Recognition of a plant COG6 domain by a nanobody

This site asks a binder to cover nonpolar helical surface, satisfy the charged side chains scattered around it, and accommodate an adjoining loop. The target is a seed-plant protein containing the C-terminal domain of Conserved Oligomeric Golgi complex subunit 6 (COG6).

Target sequence: MHISTLVDREVESILERCGMLNKVSYIRNHLKKHSQSEIVLKEEFDLSKPLAEVEEMSLSSVSESLKFFFGLVAGSEGALPEFQQLQVPQLRTEVCSRVSRVLAESYELVYNAVLDPENGYLEPKTVLRHSPDQIRTILGI

Starting nanobody: EVQLVESGGGLVQTGDSLRLSCAASGSLSIFSDAAWFRQAPGKQRELVARVLFFNRIDYADFAKVRFTISRDTAKQTVYLQMSSLRPEDTAVYYCAVDLYPDTYWGQGTQVTVSS

Computed backbone of the complex, before any changes:
């Protein structure tokens, strides 16, 4: 298994466990509202309502997913569990670093989407406990 | 800032394989959408394959069996492996990458399949 495949699988697993994977997908699709993409056409997605009105993207749903995310990143599980199985320290460090960068990018997408007033979130700072820079610091990147 | 450079095209025989490569300038991630398109003379450009967000992959019907798209974010490269090539696959093949908010295109690489 290539390192890049392991990184992709680990990130997907973590984001799925905390409920963030679908949310990042909804955010990416909603951004197509403002894009000129020729790869994924606007007709492939329902862009008819603000992001906060999509049930999966409600402030309470996002808050719950972020609570799990912060717990995985900052809590007692600071080291990500699946790549702890790697026996070669240099390989473990490389996988950890690359996973951490993708997790930070994922959080930043959610952070920016919740802060954007066009997306319809009221009181976004009640949910956003950390800035993207703080998450990077916690992850050691 | 974004530069896409295709390579790997050329003249081949029916039944041959080719691997096309698209080098991107440091902007590919598992959040990126990337695709290969092709355009034969006198025809509209058509999607061949795309690798989407978290490596979700779609193929045009003509490509499903014979072509494989992949993305290597460490190498900043998108690949199209083409097998069992036929004369009707003759076209200019274009790499495309979405880098919000726009799609960026390469200059294309010619693939010619002789009978």
């Amino acid at each position: 298994m290539h390192i890049s495949t392991l990184v992709d699988r680990e990130v997907e697993s973590i984001l799925e466990r905390c409920g963030m994977l679908n949310k990042v997908s909804y955010i990416r699709n909603h951004l197509k509202k403002h894009s000129q993409s020729e790869i994924v056409l606007k007709e492939e997605f329902d862009l008819s309502k603000p992001l906060a009105e999509v049930e999966e993207m409600s402030l309470s749903s996002v808050s719950e997913s972020l609570k799990f995310f912060f717990g995985l990143v900052a809590g007692s599980e600071g080291a990500l569990p699946e790549f702890q199985q790697l026996q070669v320290p240099q390989l473990r460090t490389e996988v950890c670093s690359r996973v951490s960068r993708v997790l930070a990018e994922s959080y930043e997408l959610v952070y920016n989407a919740v802060l954007d007033p066009e997306n319809g979130y009221l009181e976004p700072k009640t949910v956003l406990r950390h800035s993207p820079d703080q998450i990077r610091t916690i992850l050691g990147i | 800032e974004v530069q896409l450079v295709e390579s790997g095209g050329g003249l081949v025989q029916t039944g041959d394989s080719l691997r096309l490569s698209c080098a991107a300038s440091g902007s590919l991630s598992i959040f990126s959408d990337a695709a290969w398109f092709r355009q034969a003379p006198g025809k509209q450009r058509e999607l061949v394959a795309r690798v989407l967000f978290f490596n979700r992959i779609d193929y045009a019907d003509f490509a499903k069996v014979r072509f494989t798209i992949s993305r290597d974010t460490a190498k900043q490269t998108v690949y199209l492996q083409m097998s069992s090539l036929r004369p009707e696959d003759t076209a200019v093949y274009y790499c495309a990458v979405d880098l919000y908010p726009d799609t960026y295109w390469g200059q294309g690489t010619q693939v010619t399949v002789s009978s």

All structures and changes in binding described here are computational predictions, not observations. Residues are numbered sequentially along each chain, not by an antibody scheme. Every swap is in the binder, and each mutant is compared with the parent sequence, the best design up to that point.

(1) D98F with T103Q ranks far lower. In the parent's CDR3, Asp98 forms a salt bridge with target Lys32 and a hydrogen bond with Ser37, while Thr103 bonds to the backbone of target Glu38. The mutant cannot be placed reliably, so the cause is an inference: phenylalanine can replace none of the aspartate's polar bonds.

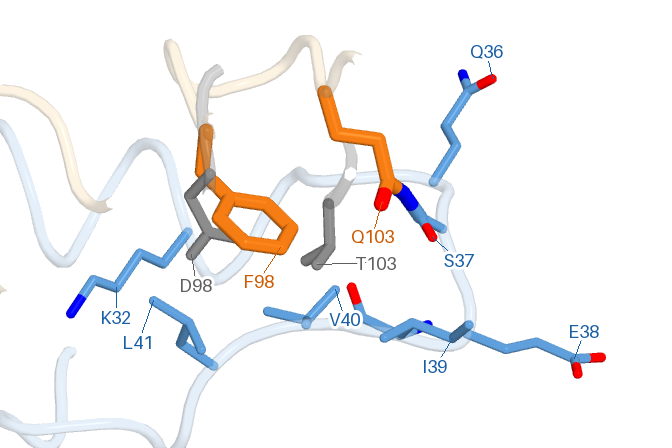
D98F and T103Q near target Lys32, Ser37, Glu38 and Ile39, with old side chains gray, new ones orange and target residues blue. Here and below, any dashes link polar atoms that lie close in one sampled model; the text follows the consensus of the predictions, so the two can differ.

(2) F54W with T103Q is strongly disfavored by the calculation, and its pose is uncertain. Phe54 of CDR2 normally rests against target Val11, Leu15 and Leu21. Tryptophan may be too bulky for that patch, although the recurring Gln103 could equally be responsible.

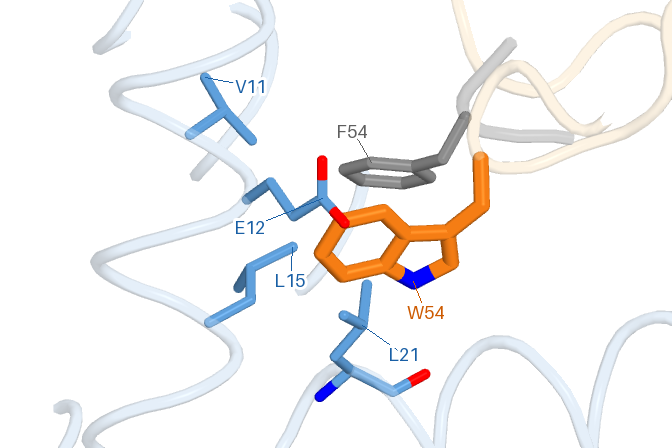
F54W, laid onto the parent's pose, beside target Val11, Leu15 and Leu21.

(3) F31E with D33Q is far inferior by the score. No dependable complex emerges, but the parent suggests why. In CDR1, Glu31 brings charge to where Phe31 meets target Val24, Val102, Leu109 and the acidic Glu105. Neutral Gln33 cannot keep Asp33's salt bridges to target Arg28 and Lys32.

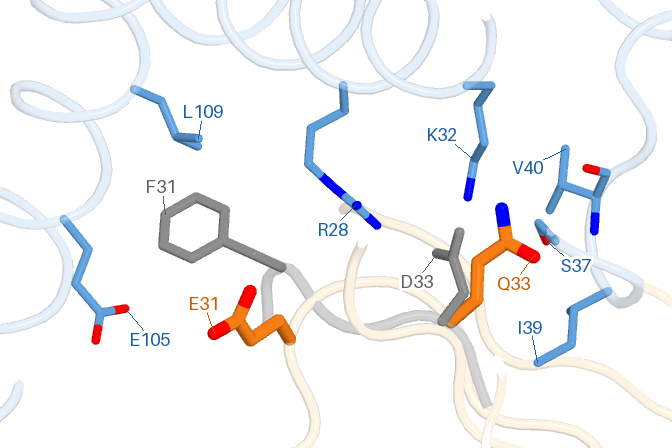
F31E and D33Q on the parent's pose, with target Arg28, Lys32, Glu105 and Leu109.

(4) With A96K and D98F, the modelled interaction gets much weaker and its geometry is unresolved. The small Ala96 of CDR3 lies against target Ile39, where lysine probably lacks room. The carboxylate that pairs with target Lys32 is also removed again.

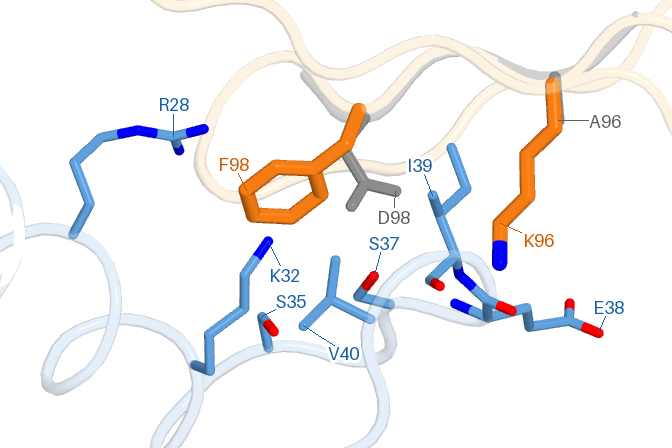
A96K and D98F on the parent's pose, with target Lys32, Ser37 and Ile39.

(5) I30S with Y100F ranks lower. The parent's Ile30 touches target Asp8, and its Tyr100 touches target Ser35. Losing either the isoleucine's bulk or the tyrosine's hydroxyl may matter, but the mutant's structure is too uncertain to say.

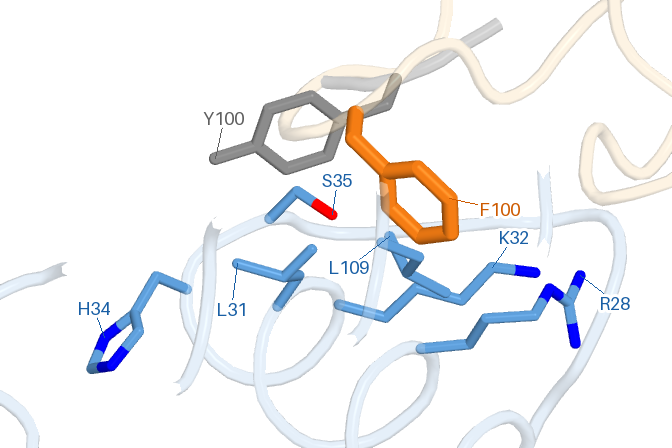
Y100F near target Leu31, His34, Ser35 and Leu109.

(6) The calculation heavily disfavors L52R with Y100S and finds no convincing arrangement. Leu52 of CDR2 makes a nonpolar contact with target Val40, for which a long, charged arginine seems ill suited. Serine also removes the ring that lay against target Ser35.

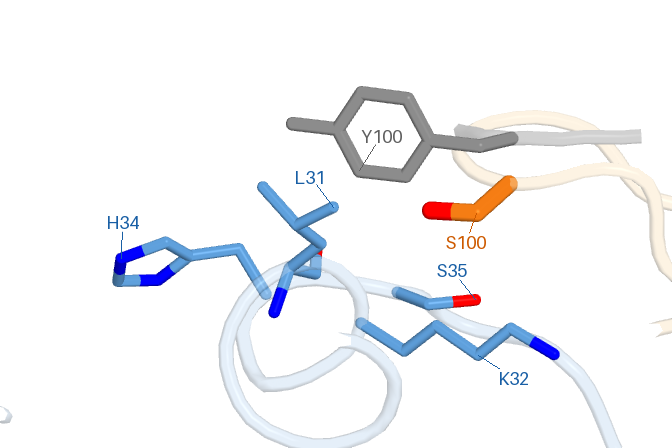
Y100S near target Leu31, Lys32, His34 and Ser35.

(7) D33L with F53M ranks far lower, without a trustworthy pose. Leucine resembles aspartate in shape but offers no charge to target Arg28 and Lys32, a plausible cost. Methionine replaces a CDR2 ring lying along target Val24, Ser25 and Arg28, and its effect cannot be separated here.

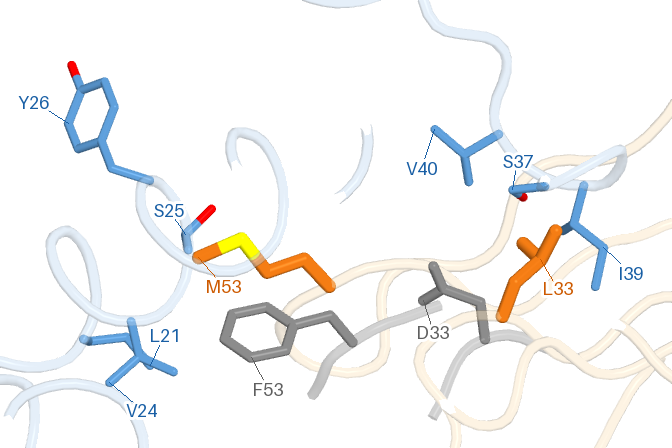
D33L and F53M on the parent's pose, with target Val24, Ser25, Ile39 and Val40.

(8) R50L with Y100S is much inferior by the score and cannot be positioned with confidence. Arg50 of CDR2 lies against target Ile39, hydrogen-bonds to its backbone and pairs with Glu44. Leucine could preserve only the nonpolar contact, and the loss of Tyr100 may add to the penalty.

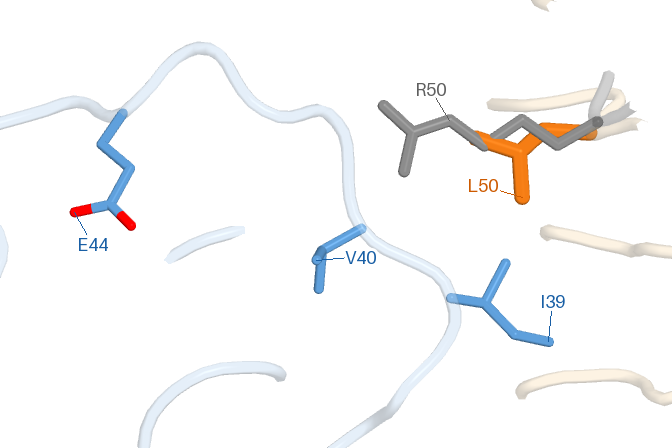
R50L beside target Ile39, Val40 and Glu44.

(9) Combining D33N, Y100V and P101Q makes the modelled interaction far weaker and leaves the pose in doubt. Asparagine keeps Asp33's size and polarity but lacks its charge. Tyr100 and Pro101 both contact target Ser35 in the parent, so disturbed CDR3 packing is another possible cause.

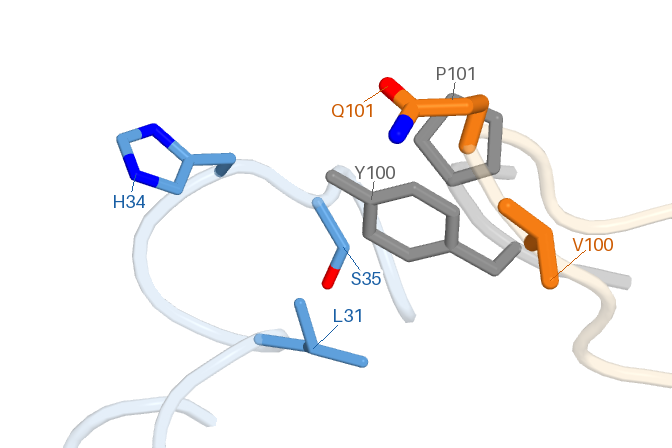
Y100V and P101Q on the parent's pose, with target Leu31, His34 and Ser35.

(10) F31L with F53M is favored by the calculation and becomes the parent sequence. Binder Leu31 keeps target Val102, Glu105 and Ser106 but gives up Val24, Leu109 and a backbone hydrogen bond to Arg28. Met53 retains the old ring's partners, which suggests that D33L was the liability in mutant 7. Binder Ser29 gains a hydrogen bond to target Glu105, while those from Pro101 to target Gln36 and from Trp105 to target Glu38 disappear. The more flexible nonpolar side chains may fit the helices better, but neither can be credited alone.

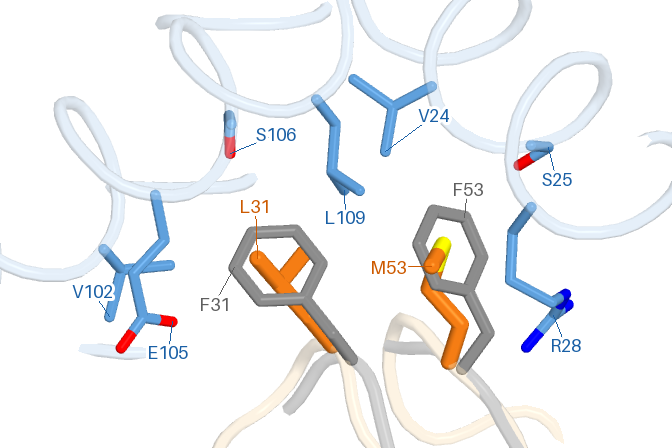
F31L and F53M among target Val24, Ser25, Arg28, Val102 and Glu105.

(11) S29K with D33Y ranks far lower and yields no reliable structure. Lysine might in principle pair with target Glu105, Ser29's partner. Tyrosine, however, puts a large neutral ring in place of the charge facing target Arg28 and Lys32, and is the likelier problem.

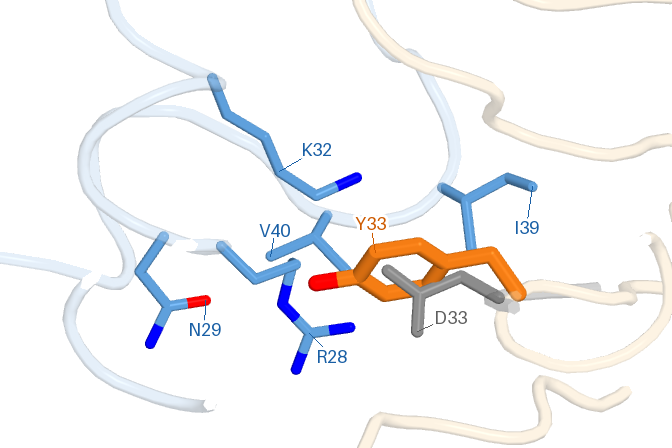
D33Y on the parent's pose, with target Arg28, Lys32 and Ile39.

(12) R50Y with N55H is strongly disfavored. Tyr50 only grazes target Ile39 and Val40, losing arginine's backbone hydrogen bond and its salt bridge to Glu44. His55 merely brushes target Asp8, to which Asn55 was hydrogen-bonded. CDR2 appears to trade directed polar bonds for loose contact, and binder Ser29 also lets go of target Glu105.

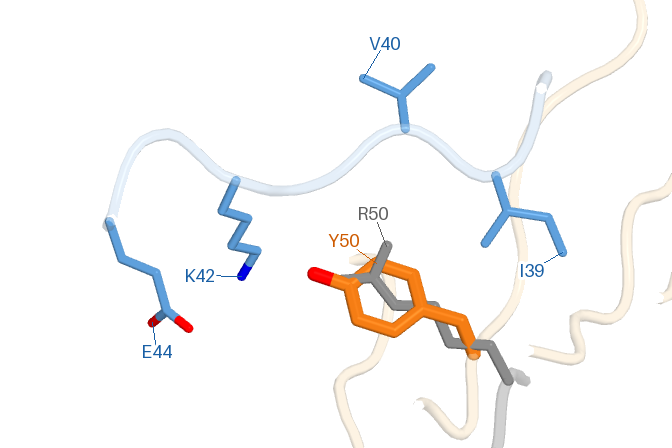
R50Y beside target Ile39, Val40, Lys42 and Glu44.

(13) D98P with P101Y is far inferior by the score, with no well-defined pose. Pro101 has little target contact to lose in this parent. Proline at 98, by contrast, cannot supply the side-chain bonds to target Lys32 and Ser37, and may also distort CDR3.

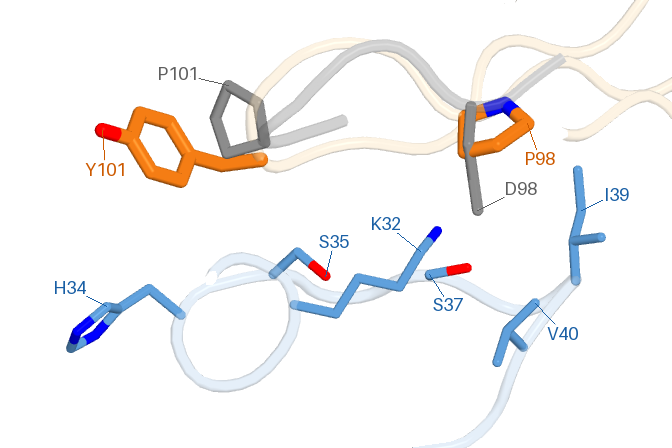
D98P and P101Y on the parent's pose, with target Lys32, Ser35 and Ser37.

(14) With S29N and P101T, the modelled interaction gets stronger, and both swaps are carried forward. Binder Asn29 keeps the hydrogen bond to target Glu105 and also reaches Val102. Where proline made only glancing contact, Thr101 settles against target Leu31 and Ser35, with backbone hydrogen bonds to Ser35 and Gln36. Binder Tyr100 now meets target Leu109. Releasing proline's backbone constraint may help, though either swap could account for the gain.

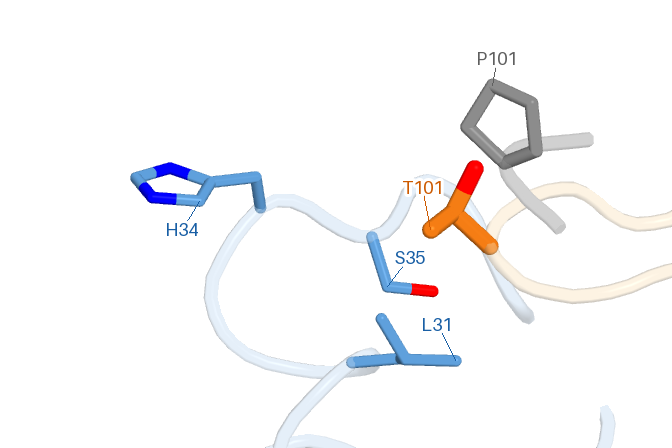
P101T beside target Leu31, His34 and Ser35.

(15) S32N, R56K and L99V together rank higher and give the new parent sequence. None of these positions, in CDR1, CDR2 and CDR3 respectively, holds the target steadily before or after, so the effect is presumably indirect. Framework Asp72 and Ala74 now engage target Ser4, and Phe54 reaches target Val24. Meanwhile Thr101 loses its bond to target Gln36, and Thr103 leaves target Glu38 and Ile39. These exchanges do not clearly explain the gain.

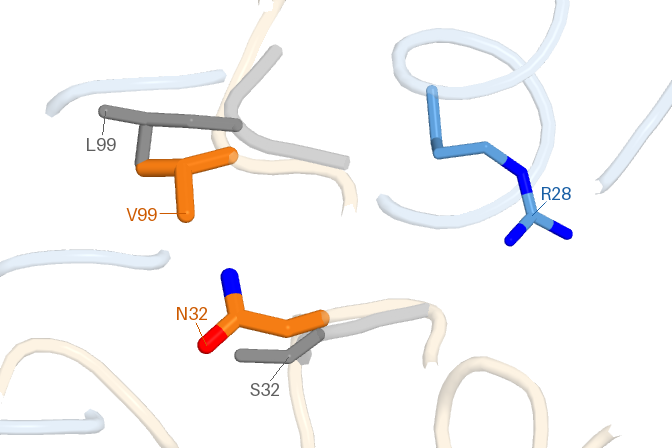
S32N and L99V with target Arg28.

(16) Y100F with T101P ranks far lower. The ring at 100 moves from target Leu109 to target Leu31, previously Thr101's partner, while the restored proline scarcely reaches target Ser35. Tyrosine and threonine seem to cover this surface better together, but the cost of each swap is unknown.

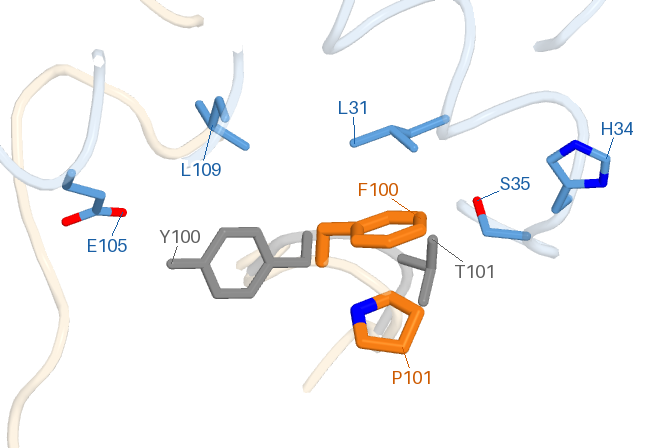
Y100F and T101P near target Leu31, Ser35 and Leu109.

(17) R50W with Y100L is heavily disfavored by the calculation. The binder shifts, and Leu100 finds target Glu105, Glu108 and Leu109, with a backbone hydrogen bond to Arg28. Trp50 lies against target Lys32 and Ile39 but lacks arginine's polar bonds. Binder Asn55 and Asp72 also lose their hydrogen bonds. The new contacts apparently fail to repay these losses.

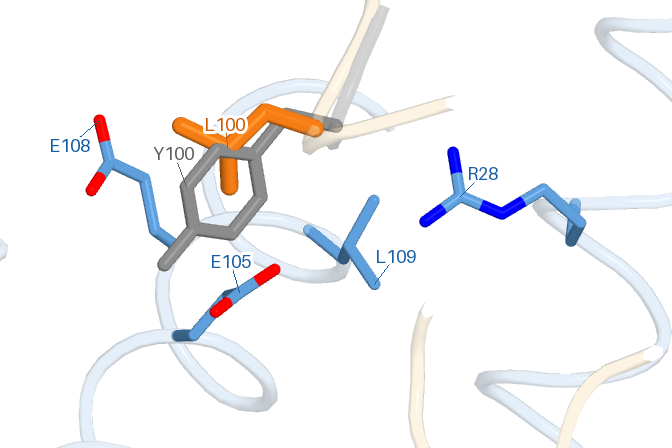
Y100L, with the parent laid onto the new pose, near target Arg28, Glu105, Glu108 and Leu109.

The best design overall is mutant 15, which carries S29N, F31L, S32N, F53M, R56K, L99V and P101T. It ranks far higher than the starting nanobody, and its interface is predicted with confidence.

Final sequence: EVQLVESGGGLVQTGDSLRLSCAASGSLNILNDAAWFRQAPGKQRELVARVLMFNKIDYADFAKVRFTISRDTAKQTVYLQMSSLRPEDTAVYYCAVDVYTDTYWGQGTQVTVSS

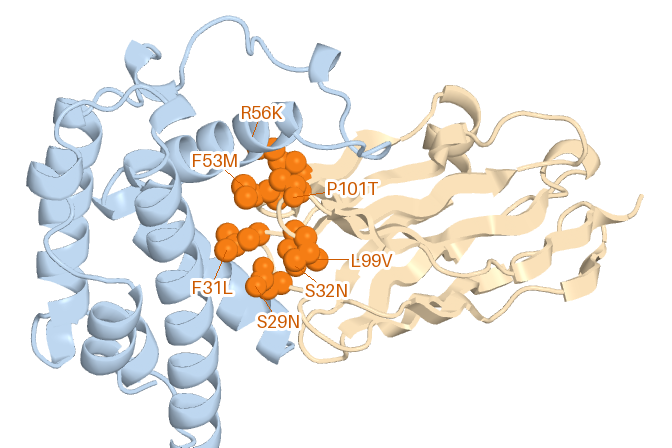
The final complex, with the target pale blue, the binder pale orange and side chains that differ from the start as orange spheres.

Against this target, the predictions favor complementary charges: binder Asp33 facing target Arg28 and Lys32, Asp98 facing Lys32, and Arg50 bridging Glu44 and the Ile39 backbone. On the helices they favor nonpolar side chains, with binder Leu31 on target Val102, Met53 on Val24, and Phe54 on Leu15 and Leu21. Around target Ile39 and Val40, the best design keeps small Ala35 and Ala96 and hydrophobic Phe37 and Leu52. Binder Asn29 and Asn55 supply hydrogen bonds to target Glu105 and Asp8, while Tyr100 and Thr101 cover target Leu109 and Leu31.

The predictions argue against removing the charge at binder position 33, 50 or 98, adding charge at 31, 52 or 96, or replacing Tyr100. Because every mutant combines swaps, these preferences remain inferences, best supported where different replacements at one position all rank lower.